Designing a minibinder against a DUF3168 domain-containing protein

The target was a DUF3168 domain-containing protein from Eubacteriales, or possibly one domain of it, and the binder was a helical protein of 91 residues.

Target sequence: MIQASELKKEIVKLLKSKFVYQVYGKEVTEGYKKPSFFVDLRLTSQRDETINIVSKSFHCQIVYFQKKINEADMLHTVETITELLTVRHPRGQKKKLLLRIGERYLPVSNLEQGFTGKNNNIMTMDFDVEFYDFSSEKENVELMRSVSVNERLEE

Starting binder sequence: SKKQLKKDQKKLLKRMMKTQFDIDLSEDYVDSLINKLHKGKLEKVFKDVDKFADNYFKDADPKDEVARVQKKYMKEEKKQFFKELDKIVKQ

Here is the predicted structure of the unmutated complex.
Amino acid sequence: MIQASELKKEIVKLLKSKFVYQVYGKEVTEGYKKPSFFVDLRLTSQRDETINIVSKSFHCQIVYFQKKINEADMLHTVETITELLTVRHPRGQKKKLLLRIGERYLPVSNLEQGFTGKNNNIMTMDFDVEFYDFSSEKENVELMRSVSVNERLEE
Amino acid sequence: SKKQLKKDQKKLLKRMMKTQFDIDLSEDYVDSLINKLHKGKLEKVFKDVDKFADNYFKDADPKDEVARVQKKYMKEEKKQFFKELDKIVKQ
């Protein structure tokens, strides 16, 4: 079973494998060093496929704060992050956007780059991670308690 | 109905394989596995899972750790998936 905190930790670890920059989360609200990253991860959907199988989708946003505006550095950073999310498929040289968690390789989709801030000088990268997971004790209890409203439960 | 359960499980298998592994399964393969599952042949389903993964990764470099881990992951994930489907079939 994959937890959101584990997924976020692995994304942070990937960034730190190529960048010496500090990576911040929501717990730090001010005083960011620059250059730096901010990583946000949120559960966007969870669907009960059967009583013990769930599908989960998370959205990740990586924000890059440059010390000084530099387009070449911004393009290089996007390229580097994209390469970190690229894993060679066994039937080819270069294949898929995948995120490794332990021994799992989870698909990454809808990878988009954008800019934000008043002068469009803050780079963002957004992507989705969707996977199937098997129930935990918590999820089993919630499924059983939801019988009257859960369209996926069968008796 | 049992017919509708089969249909739903075929759709779920296709979605899971596309989502997790970016693999579009043939209708014949999906039908074969789900029909075996509904005939109580879970062990044969597991053998087919292993065979599929072995064939999918047959041309991978033996020294390629990424391919080895992905093959193991595919086998383990699919077997767990079919175990959970089997529980519903046996209800």
């Amino acid at each position: 079973m994959i937890q959101a905190s584990e997924l976020k930790k692995e994304i942070v670890k990937l960034l730190k494998s190529k960048f010496v920059y500090q990576v911040y989360g929501k717990e730090v609200t001010e005083g960011y060093k620059k250059p730096s990253f901010f990583v946000d991860l949120r559960l966007t959907s969870q669907r009960d496929e059967t009583i013990n199988i769930v599908s989960k989708s998370f959205h990740c946003q990586i924000v890059y704060f440059q010390k000084k505006i530099n387009e070449a550095d911004m393009l290089h950073t996007v390229e580097t992050i994209t390469e970190l999310l690229t894993v060679r498929h066994p039937r080819g040289q270069k294949k898929k956007l995948l995120l490794r968690i332990g021994e799992r390789y989870l698909p990454v989709s809808n990878l988009e780059q954008g800019f934000t801030g008043k002068n469009n000088n803050i780079m963002t990268m957004d992507f989705d991670v969707e996977f199937y997971d098997f129930s935990s004790e918590k999820e089993n209890v919630e499924l059983m308690r939801s019988v009257s409203v859960n369209e996926r439960l069968e008796e | 109905s049992k017919k509708q359960l089969k249909k739903d499980q075929k759709k779920l298998l296709k979605r899971m394989m596309k989502t997790q592994f970016d693999i579009d399964l043939s209708e014949d393969y999906v039908d074969s596995l789900i029909n075996k599952l509904h005939k109580g042949k879970l062990e044969k389903v597991f053998k087919d899972v292993d065979k599929f993964a072995d064939n999918y990764f047959k041309d991978a470099d033996p020294k390629d750790e990424v391919a080895r881990v992905q093959k193991k992951y595919m086998k383990e994930e699919k077997k767990q998936f079919f175990k959970e489907l089997d529980k519903i079939v046996k209800q």

All structures and outcomes below come from a computational model, so they are plausible predictions that no experiment has checked.

The site consisted mostly of strands and loops. At the start, binder helix 1 lay against target E49 and residues E130 to Y132, while binder helix 4 ran past target Y105, R104, F134 and I53. Binder helix 3 and the following loop met target P90.

Trial 1 introduced K78L in helix 4, and the design was predicted to bind more tightly. Neither lysine nor leucine made a lasting contact with the target, so the contacts did not explain the gain. Leucine may have stabilized the binder's own helices. The mutation was carried forward.

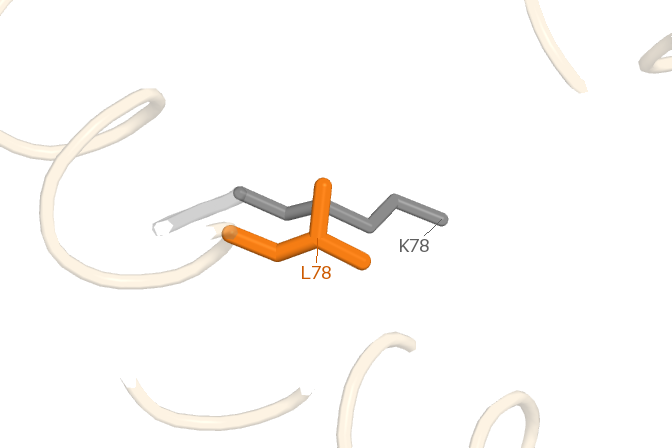
Binder mutation K78L, with no target residue near enough to draw; close-ups show the old side chain in gray, the new in orange and target residues in blue. In every panel, a dashed line is a polar contact in that particular model; the text goes by what most predictions agree on, which may be fewer bonds.

Trial 2 paired T19I in helix 1 with D22G in the next loop, which together were expected to reduce affinity. Isoleucine rested on target E130 and Y132 as threonine had, and position 22 only grazed target K96 before and after. Losing threonine's hydroxyl or loosening the loop with glycine could have been costly, but the contacts showed no cause. Both mutations were dropped.

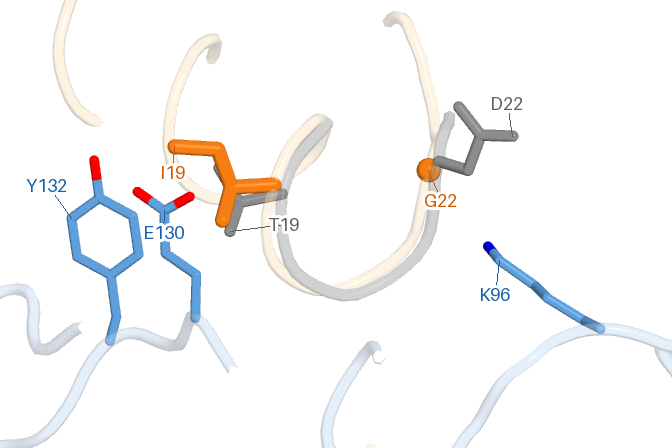
T19I and D22G beside target K96, E130 and Y132.

In trial 3, M16A in helix 1 gave weaker predicted binding than the best design so far. Alanine still touched target Y132, but its methyl group probably covered the ring less fully than the long methionine side chain. Methionine stayed.

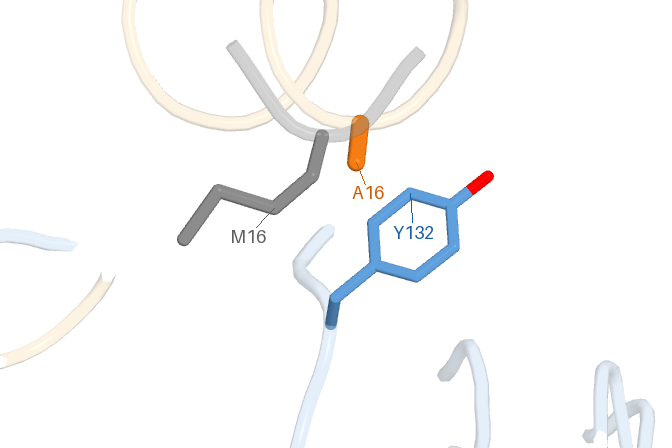
M16A beside target Y132.

Trial 4 made Q70Y in helix 4, a mutation expected to enhance affinity. Glutamine had lain against target Y105, whereas tyrosine also reached target P90 and L98. A broad aromatic ring plausibly suited this nonpolar patch better than an amide. Binder V66 also gained contact with target V87, although binder Y56 lost its hydrogen bond and packing with target H89. Q70Y joined K78L in the best design so far.

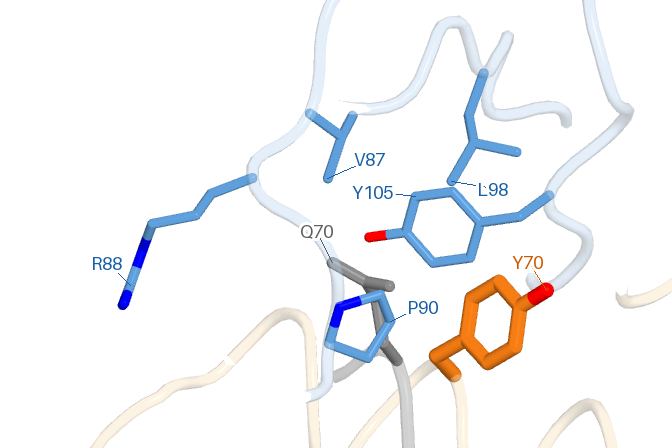
Q70Y among target V87, R88, P90, L98 and Y105.

With F81K in helix 4, the design in trial 5 was predicted to bind more weakly. Phenylalanine had nestled against target I53 and F134. Lysine kept those neighbors and reached target Y132, but brought a positive charge close to target R104. Repulsion and the loss of a ring from a hydrophobic spot likely outweighed the contacts gained here and by binder E84 and I88. Phenylalanine was retained.

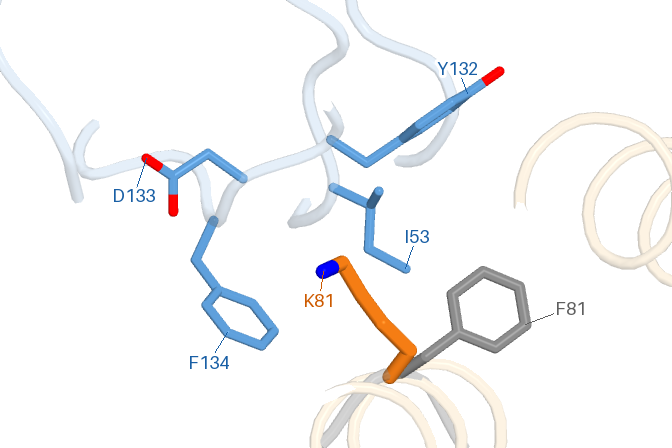
F81K with target I53, Y132, D133 and F134.

Trial 6 combined Y29F in helix 2 with E77K in helix 4, leaving predicted affinity about the same. Position 29 had no consistent target contact in either form. Binder E77 had formed a salt bridge with target R104, while lysine instead hydrogen-bonded to the backbone of target Y132 and lay against Y132 and F134. These contacts may have offset the lost bridge and the loss of binder Y73's hydrogen bond to the target Y105 backbone. Neither mutation was kept.

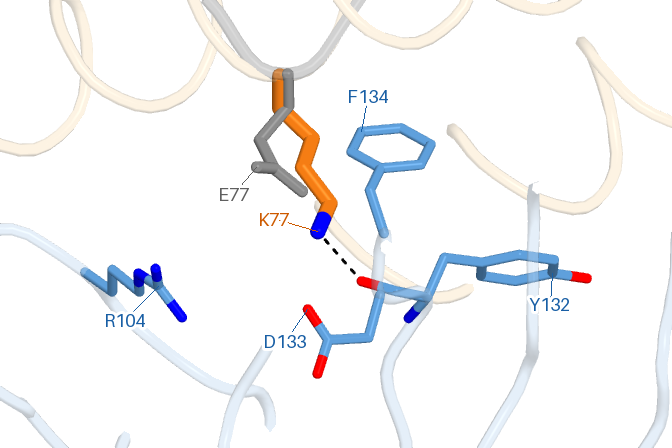
E77K with target R104, Y132, D133 and F134.

Trial 7 brought in L12R in helix 1 and D22E in the loop, and the pair was expected to reduce affinity sharply. Leucine had sat against target E49 and Y132. Arginine formed a salt bridge and a backbone hydrogen bond with E49 but left Y132, and the binder shifted on the target. Position 22 kept a salt bridge with target K96. The lost hydrophobic contact was a reasonable suspect, though neither mutation was tested alone. Both were discarded.

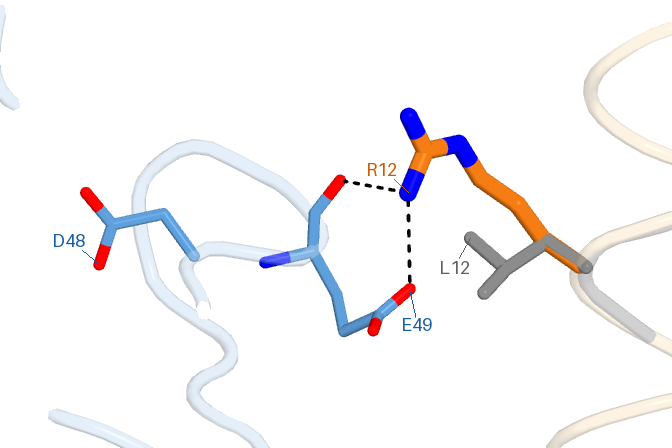
L12R near target D48 and E49, with the old binder superimposed on the new pose.

In trial 8, Y56N in helix 3 and K87M in helix 4 made little difference to predicted binding. Asparagine stayed against target R91, as tyrosine had, and added a hydrogen bond to it, perhaps compensating for its smaller surface. Binder position 87 only brushed target N52 with either side chain. The pair was not adopted.

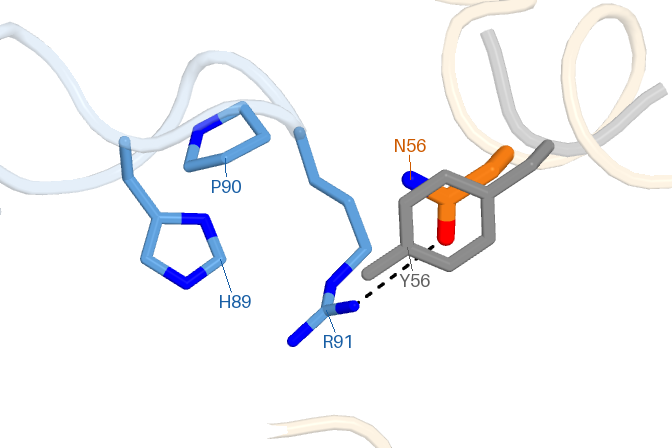
Y56N beside target H89, P90 and R91.

Trial 9 tested E84L in helix 4, with essentially no change in expected affinity. Glutamate had touched target N52 and I53 and hydrogen-bonded to N52. Leucine gave up that bond but extended the packing to target F134, apparently an even exchange at a spot with both polar and nonpolar neighbors. Glutamate remained.

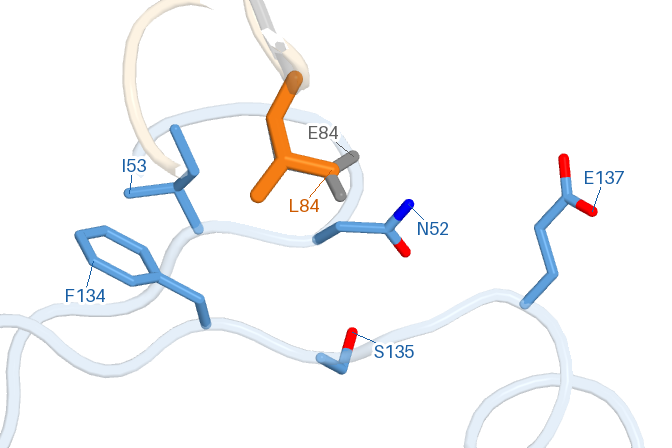
E84L among target N52, I53, F134, S135 and E137.

Trial 10 joined Q20N in helix 1 to Y73Q in helix 4, and this design was predicted to bind more tightly. The shorter asparagine preserved the hydrogen bond to the backbone of target Y132 and lay against that residue instead of F131. Glutamine at 73 stopped packing against target Y105 but kept both the hydrogen bond to its backbone and the contact with target R104. Binder R15, T19 and V66 gained contacts with target Y132, F131 and P90, respectively. Smaller side chains may have let the helices settle closer, though neither mutation could be credited individually. Both were carried forward.

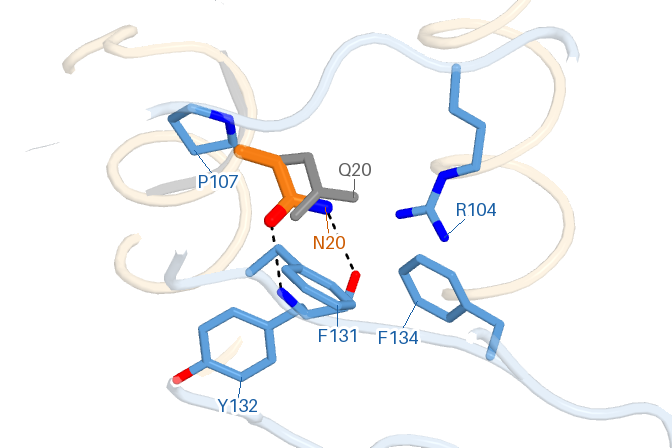
Q20N with target R104, P107, F131, Y132 and F134.

In trial 11, A60P in the loop after helix 3 left predicted affinity close to that of the best design so far. Alanine had only skimmed target P90, and proline made no persistent contact, so there was probably little to lose. Alanine stayed.

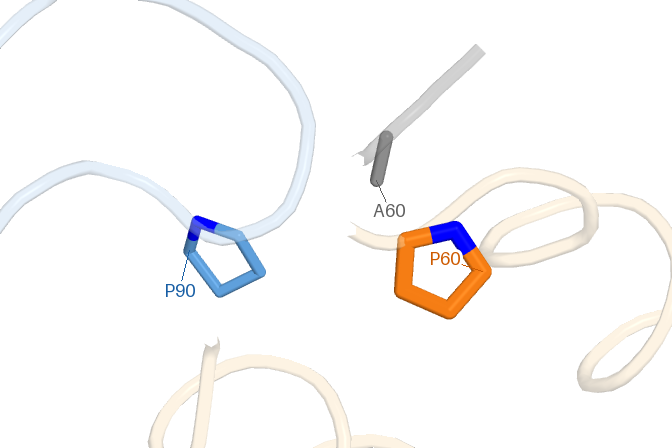
A60P near target P90.

Trial 12 combined M16V in helix 1 with E84R in helix 4, and the design was predicted to bind about as tightly as before. Valine kept methionine's contact with target Y132 but not with F134. Arginine hydrogen-bonded to the backbone of target N52, stayed against N52 and I53, and reached F134. Either both mutations were mild or their effects cancelled, and neither was kept.

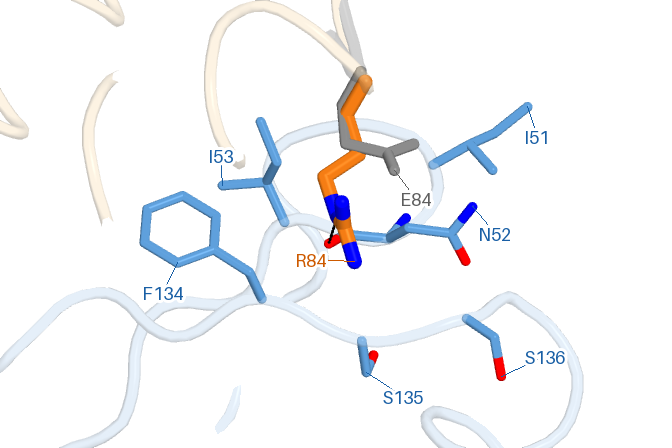
E84R with target I51, N52, I53, F134, S135 and S136.

Trial 13 made N20R in helix 1 and E77Q in helix 4, and predicted binding was much weaker. Arginine abandoned the backbone of target Y132 for that of Y105 and lay against target L106 and P107. Glutamine lost the salt bridge to target R104 and scarcely reached F134. Binder L12 and R15 also lost their hold on Y132, despite gains by binder Y70 and Q73 elsewhere. Since trial 6 had tolerated losing the same bridge, the bulky arginine may have pried helix 1 from Y132, but the effects were not separated. Both mutations were dropped.

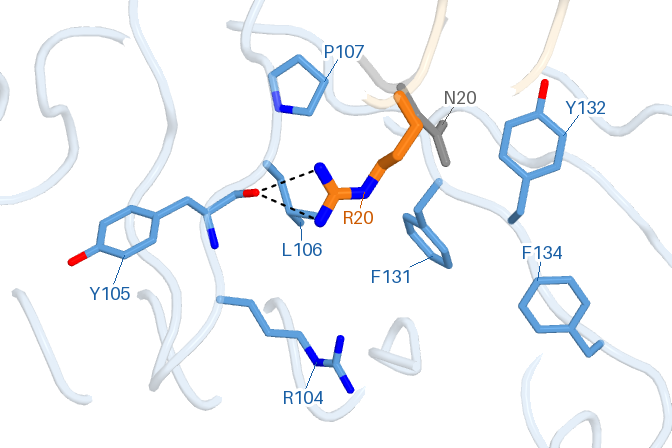
N20R among target R104, Y105, L106, P107, F131, Y132 and F134.

In trial 14, Y70F in helix 4 was expected to leave affinity roughly unchanged. Both rings lay against target P90 and Y105, suggesting that the ring mattered more here than the hydroxyl. Tyrosine was retained.

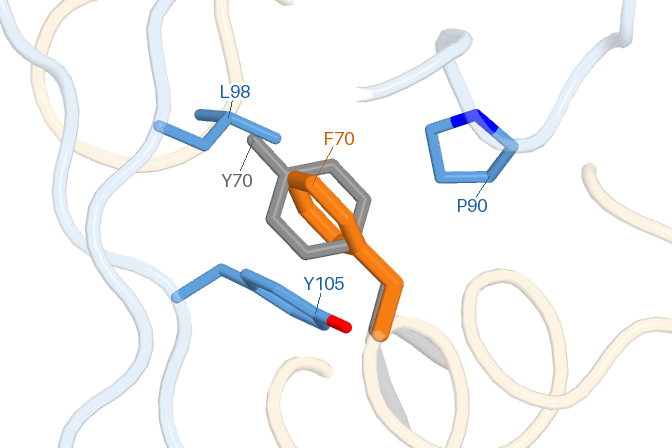
Y70F beside target P90, L98 and Y105.

Trial 15 paired Q80L with I88V, both in helix 4, with no appreciable effect on predicted binding. Leucine touched target F134 as glutamine had, while the shorter valine lost isoleucine's contact with target T50. That contact may have contributed little, or leucine may have made up for it. Neither mutation was adopted.

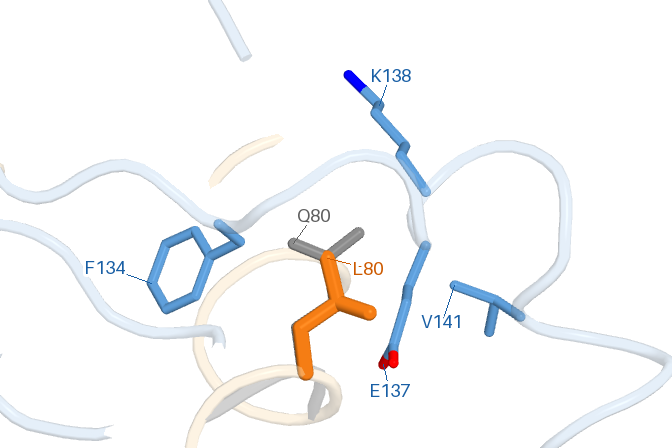
Q80L near target F134, E137, K138 and V141, with the old binder superimposed on the new pose.

The best design overall came from trial 10 and carried Q20N, Q70Y, Y73Q and K78L. It was predicted to bind far more tightly than the starting binder, and its interface was modelled with confidence.

Final binder sequence: SKKQLKKDQKKLLKRMMKTNFDIDLSEDYVDSLINKLHKGKLEKVFKDVDKFADNYFKDADPKDEVARVYKKQMKEELKQFFKELDKIVKQ

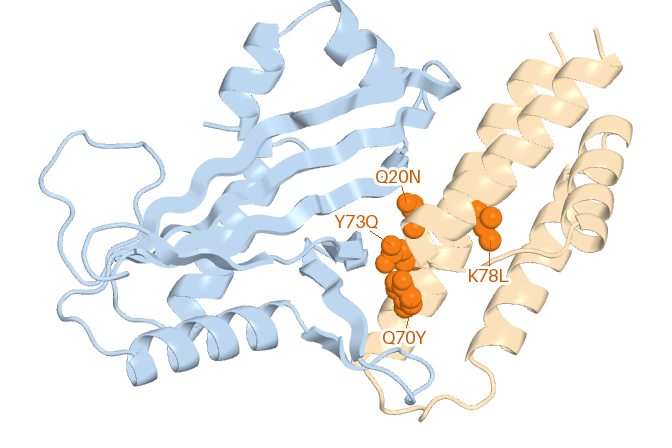
The final complex, with the target in pale blue, the binder in pale orange and side chains that differ from the start as orange spheres.

For this target, the predictions favored covering the nonpolar patches while keeping hydrogen bonds to the strand backbones. Around target Y132, they favored binder leucine at 12, a nonpolar side chain larger than alanine at 16, and a compact amide at 20. Along helix 4, they favored an aromatic ring at 70 against target P90 and Y105, and phenylalanine at 81 against target I53 and F134. Glutamine at 73, bonded to the target Y105 backbone, was favored together with asparagine at 20, and leucine at 78 helped without a steady target contact.

Binder positions 56, 60, 80, 84, 87 and 88 appeared more forgiving, though most were varied only in pairs. The predictions argued against lysine at 81, alanine at 16 and the T19I and D22G pair. The largest predicted losses came with paired mutations that put arginine at 12 or 20, where new polar contacts came at the expense of contact with target Y132.